# Fitting a minibinder to a DUF1844 domain-containing protein

The binder covers a mostly helical surface on its target, a DUF1844 domain-containing protein. Leucines and other nonpolar residues lie among charged side chains, beside a loop rich in glycine and proline. The binder has 94 residues and meets this surface with three helices.

Target sequence: MGKGPPSLGAPRFLDLVHSLQMGAMVGLGMIQGPGGKRPPVDLPGAKDAIDLLGVLQEKTKGNLTKEEEDVLREGLYHLRMGYMALMNAPPAGHEKGGNQR

Starting binder: MKFFTLSKEELKFFDEVFDELSDKFEKQLKAILKQLNMNNKEEKRNFFRHVYNHFQRLARRILEALLEKYKDSGLKEAYKELKKFLKFFFRFPN

Co-folded model of the target and the binder:
Amino acid sequence: MGKGPPSLGAPRFLDLVHSLQMGAMVGLGMIQGPGGKRPPVDLPGAKDAIDLLGVLQEKTKGNLTKEEEDVLREGLYHLRMGYMALMNAPPAGHEKGGNQR
Amino acid sequence: MKFFTLSKEELKFFDEVFDELSDKFEKQLKAILKQLNMNNKEEKRNFFRHVYNHFQRLARRILEALLEKYKDSGLKEAYKELKKFLKFFFRFPN
Repeated sequence: MGKGPPSLGAPRFLDLVHSLQMGAMVGLGMIQGPGGKRPPVDLPGAKDAIDLLGVLQEKTKGNLTKEEEDVLREGLYHLRMGYMALMNAPPAGHEKGGNQR
Repeated sequence: MKFFTLSKEELKFFDEVFDELSDKFEKQLKAILKQLNMNNKEEKRNFFRHVYNHFQRLARRILEALLEKYKDSGLKEAYKELKKFLKFFFRFPN
């Protein structure tokens, strides 16, 4: 019965998760930084945030509410996809010769 | 180009803003870490330091971008925006 401790669902845990997720999104250029300006993309910084979120996911296994687990899992999935898209996005790789069919 | 190199004044300003917020952030992070399945104190300390350093690096990069945007308005505007961002970022809603 109920070893999933809802107490880890306290606002402070999800606030840390959201802060790391937002930091990754800023690093990926997915959201504007303060002042309405996007900082330059920082893939190493974004990866670092994603890795830290992964550690949080591992270290909270079995201790989150379903909602908390879903937020963390879906955020990581979204960020990893965004990271991969930038790592694998050579649409401008032929920007100079980019006339294809 | 000096964009990615902060001046002494800019670093002092960054340190003041970051120090103001870091004490509260440290307390909150420690409280969160007590709830995690981390097996030893050294692991907790390494994770804490990693998270702290991550946000400090992010904040510096944001300040650099703000200084570029506000280069005609000066440090005060960049300071206000950085502080808002860090409060939002480190200010857990309570």

All structures and outcomes here are computed, and none has been checked by experiment. Each candidate makes swaps in the incumbent, the best binder so far, and they carry forward only if the candidate replaces it.

## Candidate 1

When asparagine 37 to glutamate, arginine 61 to methionine and tyrosine 70 to histidine are introduced, the predicted complex is weaker. Position 37 loses its hydrogen bonds to target Lys59 and Asn63. Uncharged Met61 still touches target Asp42 but gives up the salt bridge, along with a hydrogen bond to the target's Pro40 backbone. Either site could explain the decline, while position 70 makes no lasting contact.

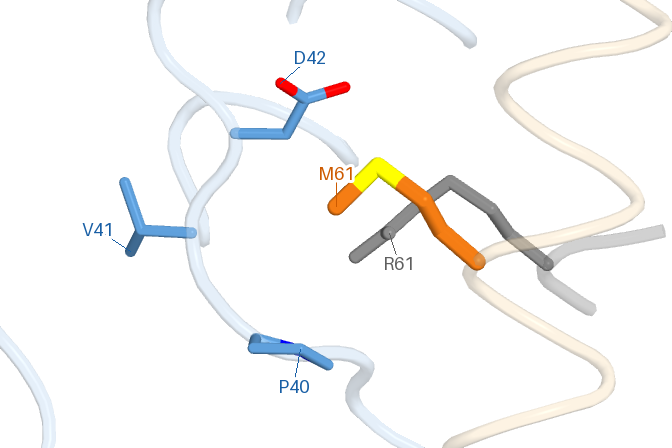
Arginine 61 to methionine, with the old side chain gray, the new one orange, and target Pro40, Val41 and Asp42 blue. The close-ups each come from a single predicted structure, whose polar contacts are dashed; some don't hold up in repeat predictions, and the text doesn't count them.

## Candidate 2

With phenylalanine 55 to glutamine, arginine 61 to tryptophan and lysine 69 to glutamine, this binder is predicted to grip the target worse. Gln55 trades packing against target Ser19 and Leu20 for a hydrogen bond to that serine. Trp61 leaves target Asp42 for Val26, Gly33 and Pro39, and Gln69 lets go of target Gly35. The binder also shifts, so the cause is hard to place.

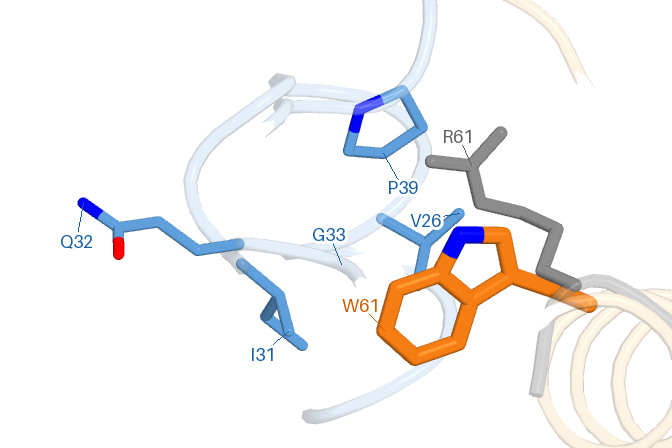
Arginine 61 to tryptophan near target Val26, Gly33 and Pro39, with the old binder overlaid on the new pose.

## Candidate 3

The binder bearing lysine 69 to leucine and phenylalanine 88 to valine performs like the incumbent in the prediction and is set aside. Leucine cannot keep the side-chain hydrogen bond to target Gly35, and the short valine no longer reaches target Met22. Both contacts seem dispensable, unless a new one between binder Phe85 and target Gly33 compensates.

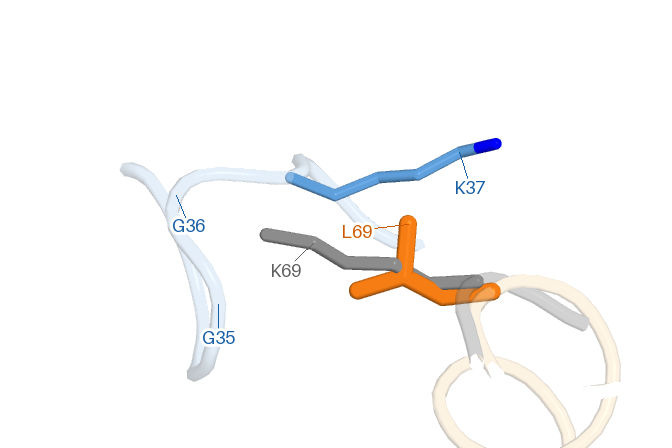
Lysine 69 to leucine beside target Gly35, Gly36 and Lys37.

## Candidate 4

Adding the swaps phenylalanine 47 to leucine and isoleucine 62 to tyrosine should leave predicted binding about the same, so the incumbent stays. Phe47 spans target Leu52, Val55 and Leu56, whereas leucine reaches only the last. Tyr62 adds a hydrogen bond to the target's Pro34 backbone, and the binder repositions. Gains and losses may cancel.

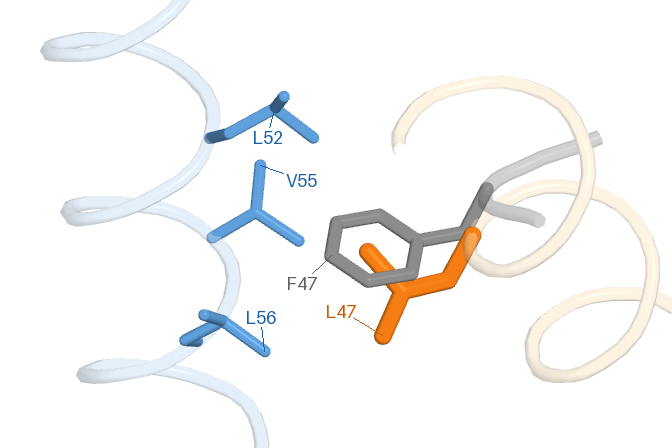
Phenylalanine 47 to leucine facing target Leu52, Val55 and Leu56.

## Candidate 5

As long as phenylalanine 55 to methionine and arginine 61 to lysine are included, the binder is expected to underperform the incumbent. Met55 still rests against target Ser19 and Leu20. Lys61 preserves the salt bridge to target Asp42 but drops the hydrogen bond to Pro40. Matching hydrophobicity and charge is apparently not enough at one or both positions.

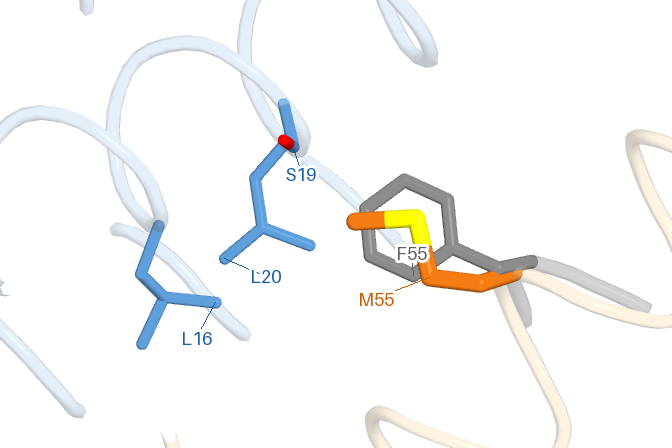
Phenylalanine 55 to methionine near target Leu16, Ser19 and Leu20.

## Candidate 6

When leucine 36 to isoleucine and arginine 57 to lysine are introduced, the modelled complex is weaker. Ile36 settles against target Lys59 and Thr60, which leucine only grazes, but Lys57 loses the salt bridge to target Asp42. Arginine's longer reach and broader charged tip may suit that aspartate better.

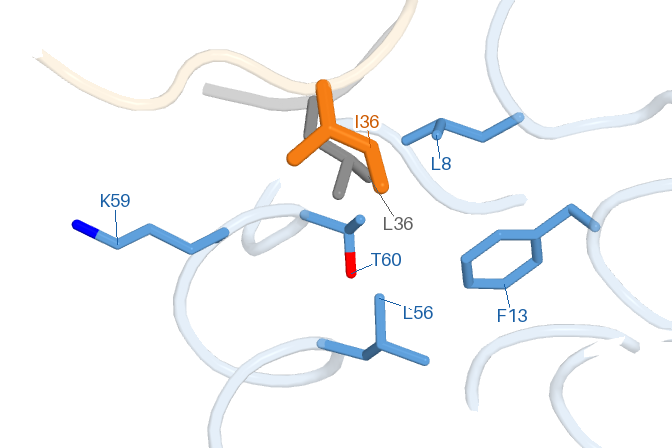
Leucine 36 to isoleucine among target Phe13, Leu56, Lys59 and Thr60.

## Candidate 7

With glutamine 35 to serine, phenylalanine 47 to aspartate and phenylalanine 89 to tryptophan, the predicted grip is far worse. The binder cannot be placed reliably, so its new contacts are unknown. In the incumbent, Gln35 meets target Leu8, and Phe89 covers target Ser19, Met22 and Gly23. Putting a charge on the nonpolar patch beneath binder Phe47 is a plausible cause, though not an isolated one.

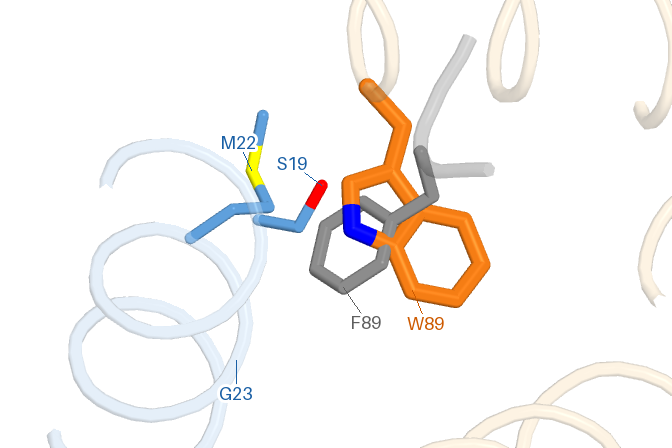
Phenylalanine 89 to tryptophan with target Ser19, Met22 and Gly23.

## Candidate 8

The binder bearing phenylalanine 47 to leucine, phenylalanine 92 to glutamine and asparagine 94 to valine is predicted to underperform the incumbent. Leu47 keeps target Val55 and Leu56 but loses Leu52, while positions 92 and 94 remain unengaged. The binder moves and its Arg57 loses the salt bridge to target Asp42, which may matter more than the smaller side chain at 47.

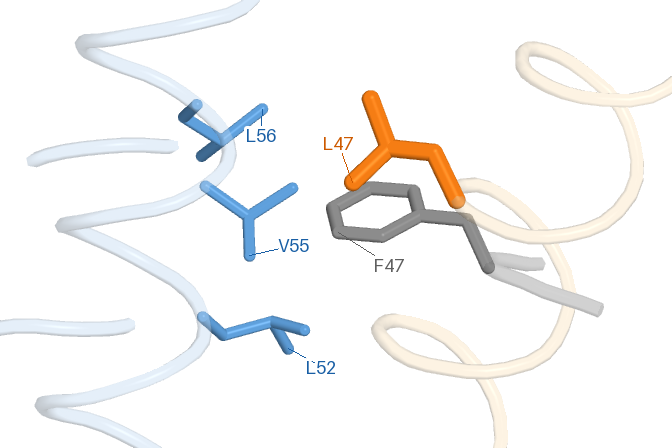
Phenylalanine 47 to leucine beside target Leu52, Val55 and Leu56.

## Candidate 9

Swapping alanine 65 to phenylalanine and phenylalanine 92 to isoleucine should make predicted binding tighter, and this candidate becomes the incumbent. Alanine touches only target Pro39, whereas the ring extends along Lys37, Arg38 and Pro39 of that loop. Proline rings and the carbon stems of long side chains offer good surfaces for an aromatic group. Position 92 remains unengaged, making Phe65 the likelier contributor, though it is not tested alone.

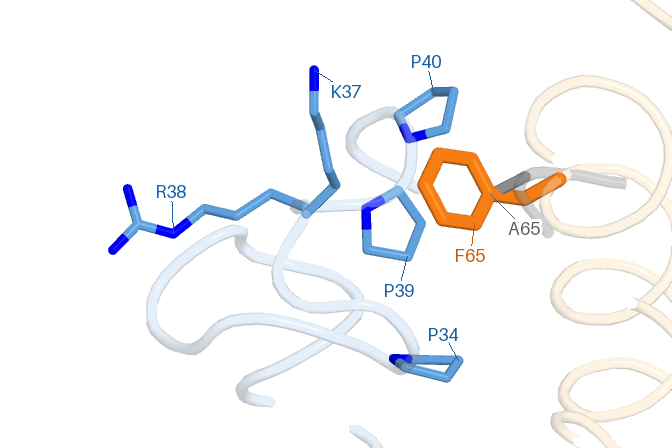
Alanine 65 to phenylalanine along target Lys37, Arg38, Pro39 and Pro40.

## Candidate 10

As long as glutamine 28 to tryptophan and leucine 66 to isoleucine are included, the binder is expected to trail the incumbent. Trp28 keeps target Pro11 and adds Asp15 and Leu16, while Ile66 loses target Pro34. The added bulk either fits poorly or seems unable to make up for the lost loop contact.

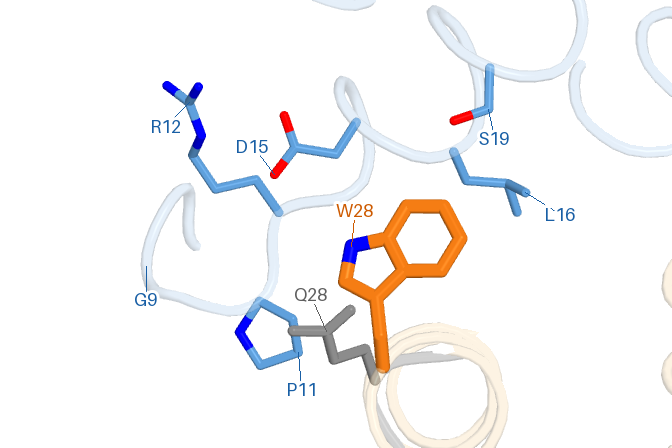
Glutamine 28 to tryptophan near target Pro11, Asp15 and Leu16.

## Candidate 11

When phenylalanine 65 to glutamine and leucine 66 to tyrosine are introduced, the computed complex is far weaker. Gln65 merely skims the loop that the ring covers, although Tyr66 maintains contact with target Pro34. Farther away, binder His54 loses its hydrogen bond to target Asp48 and its contact with Leu52. The result fits a preference for a broad nonpolar face at 65.

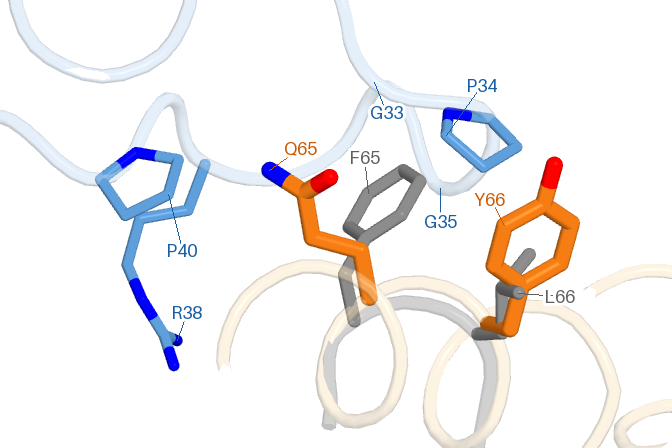
Phenylalanine 65 to glutamine and leucine 66 to tyrosine near target Pro34, Arg38 and Pro40, with the old binder overlaid on the new pose.

## Candidate 12

With phenylalanine 47 to leucine and phenylalanine 85 to tyrosine, this binder is predicted to grip about as well as the incumbent, which stays. Leu47 only brushes target Leu52, Val55 and Leu56, while Tyr85 keeps target Pro34 and adds Gly33. Leucine again seems tolerable at 47, although its companion swap may mask a cost.

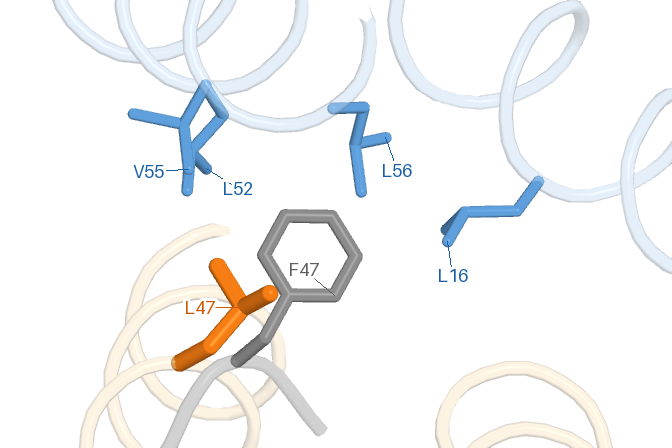
Phenylalanine 47 to leucine with target Leu16, Leu52, Val55 and Leu56.

## Candidate 13

The binder bearing phenylalanine 88 to lysine and phenylalanine 89 to isoleucine outperforms the incumbent in the prediction and replaces it. Both positions still touch target Met22. Ile89 gives up packing against target Ser19 and Gly23 but retains the backbone hydrogen bond to that serine. These local contacts do not explain the gain. Shedding two rings may let the helices settle, since binder Phe65 now reaches target Pro40 and binder Phe85 reaches target Val26.

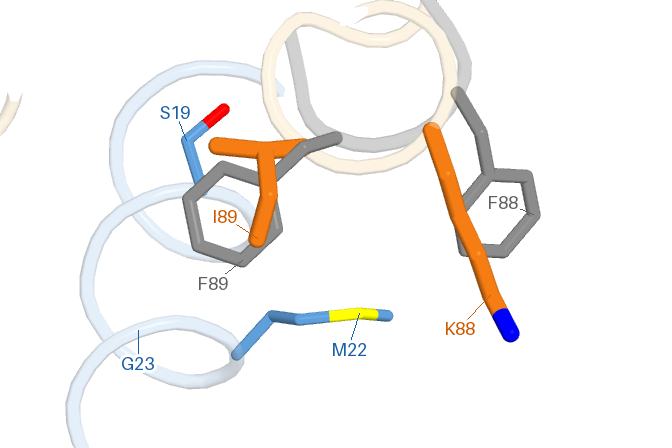
Phenylalanine 88 to lysine and phenylalanine 89 to isoleucine beside target Ser19, Met22 and Gly23.

## Candidate 14

Swapping phenylalanine 4 to glutamate, glutamine 28 to asparagine and lysine 69 to glutamine should tighten predicted binding, and all three carry forward. Where glutamine only grazes target Arg12, the shorter Asn28 lies against it and hydrogen-bonds to its backbone. Gln69 exchanges contact with target Lys37 for a hydrogen bond to the Pro34 backbone, and position 4 stays off the interface. Binder Tyr70 and Glu81 take over from Ile62 and Phe85 against that proline. Amides suit exposed backbone, so both new bonds may help, though Gln69 makes no such bond in candidate 2.

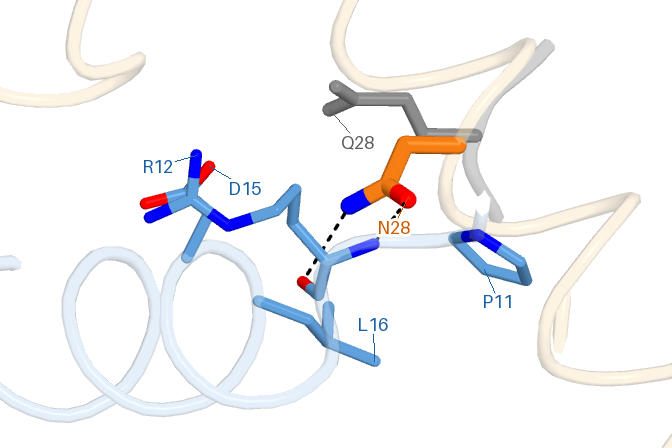
Glutamine 28 to asparagine near target Pro11, Arg12 and Asp15.

## Candidate 15

As long as asparagine 37 to glycine and arginine 91 to proline are included, the binder is expected to fall far behind the incumbent. Arg91 lies against target Asp15 and His18 and forms a salt bridge with the aspartate, whereas proline touches only target Ser19. Gly37 loses a faint contact with target Lys59, and binder Asn28 loses its hydrogen bond. Both the missing charge and altered loop flexibility could contribute.

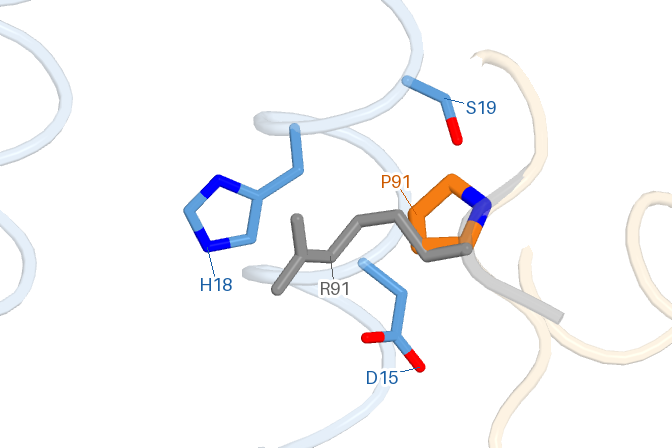
Arginine 91 to proline beside target Asp15, His18 and Ser19.

## Candidate 16

When valine 51 to isoleucine and leucine 66 to threonine are introduced, the predicted complex is weaker. The positions keep their respective target partners, Leu52 and Pro34, so the cost may be indirect. Binder Arg61 and Ile62 gain loop contacts, but on the first helix Phe25 loses target Ser19 and Asn28 loses target Arg12.

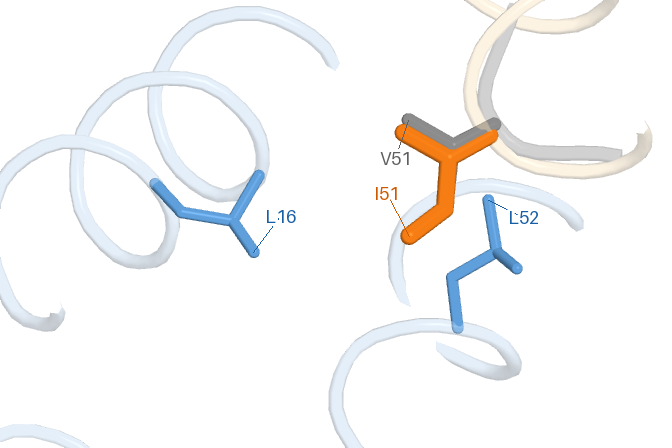
Valine 51 to isoleucine near target Leu16 and Leu52.

## Candidate 17

With glutamine 56 to valine, leucine 63 to alanine and arginine 91 to proline, the modelled grip is far worse. Pro91 touches target Asp15 and Ser19 but cannot form a salt bridge. Binder Phe25 loses its packing and Asn28 its hydrogen bond. A second large decline with Pro91 casts suspicion on it, although positions 56 and 63, both off the interface, could affect the fold.

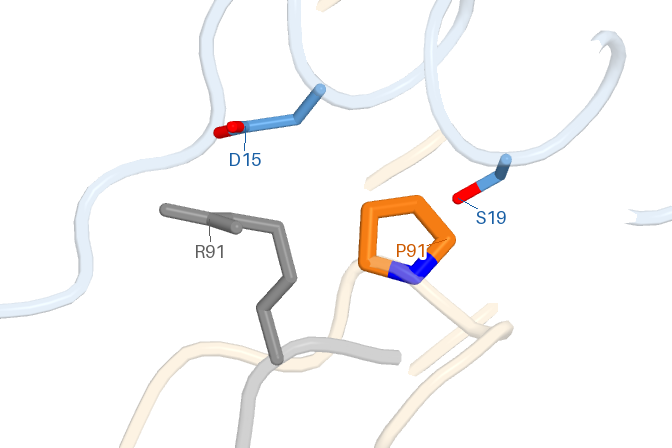
Arginine 91 to proline near target Asp15 and Ser19, with the old binder overlaid on the new pose.

## Candidate 18

The binder bearing leucine 29 to isoleucine, histidine 54 to leucine and leucine 58 to glutamine is predicted to underperform the incumbent by a wide margin. Ile29 keeps target Leu16, but Leu54 forfeits the hydrogen bond to target Asp48 and trades Leu52 for Gly45. Gln58 bonds to the target's Gly23 backbone while losing Val26. Reversing the polarity of 54 and 58 probably mismatches their surroundings.

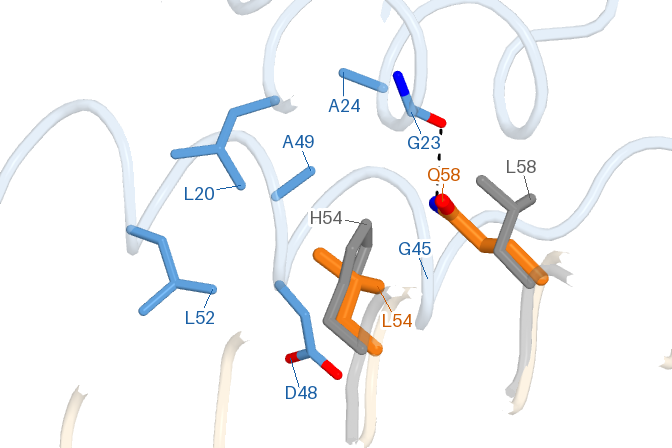
Histidine 54 to leucine and leucine 58 to glutamine among target Gly23, Gly45, Asp48 and Leu52.

## Candidate 19

Swapping phenylalanine 25 to arginine and phenylalanine 90 to tyrosine should make predicted binding far weaker. Phe25 covers target Leu16 and Ser19, while arginine finds no lasting partner. Binder Leu29 also loses that leucine, and Asn28 its hydrogen bond. Position 90 only skims target Ser19 either way, so loss of nonpolar packing on the first helix is the likelier cause.

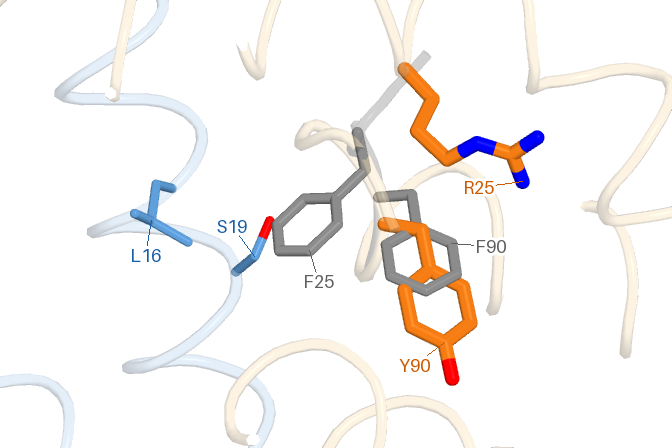
Phenylalanine 25 to arginine and phenylalanine 90 to tyrosine near target Leu16 and Ser19.

## The resulting binder

Candidate 14 is the best overall, with far better predicted binding than the start. It combines its own swaps with those of candidates 9 and 13.

Final binder: MKFETLSKEELKFFDEVFDELSDKFEKNLKAILKQLNMNNKEEKRNFFRHVYNHFQRLARRILEFLLEQYKDSGLKEAYKELKKFLKKIFRIPN

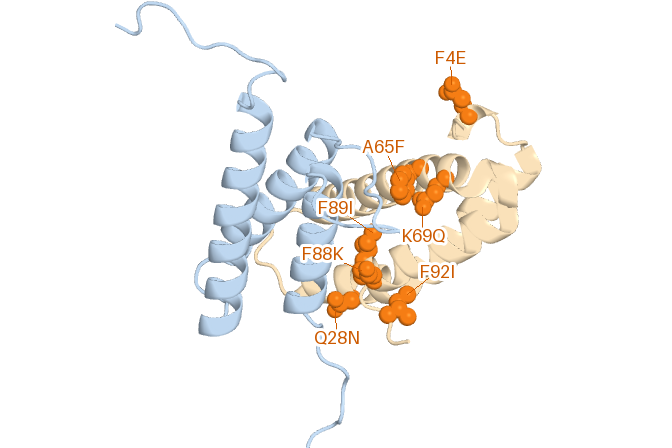
The final complex, with the target pale blue, the binder pale orange and side chains that differ from the start as orange spheres.

## What this target wants

On the target's helices, the predictions favor nonpolar cover: binder Phe25, Leu29 and Ile32 around target Leu16, Phe55 against target Leu20, Leu58 against target Val26, and Phe47 and Val51 over target Leu52. Positions 88 and 89 need no rings, as lysine and isoleucine together serve better beside target Met22. Along the proline-rich loop, the favored binder residues are an aromatic at 65 and leucine at 66.

Around this packing, the predictions favor matched polar partners: Arg57 and Arg61 for target Asp42, His54 for target Asp48, and Arg91 for target Asp15. Amides at 28 and 69 supply hydrogen bonds to the target's backbone.

They argue against charge at binder positions 25 or 47, glutamine at 55, 58 or 65, proline at 91, and replacing Arg57 or Arg61, even with lysine. Every candidate combines swaps, so each of these preferences remains an inference.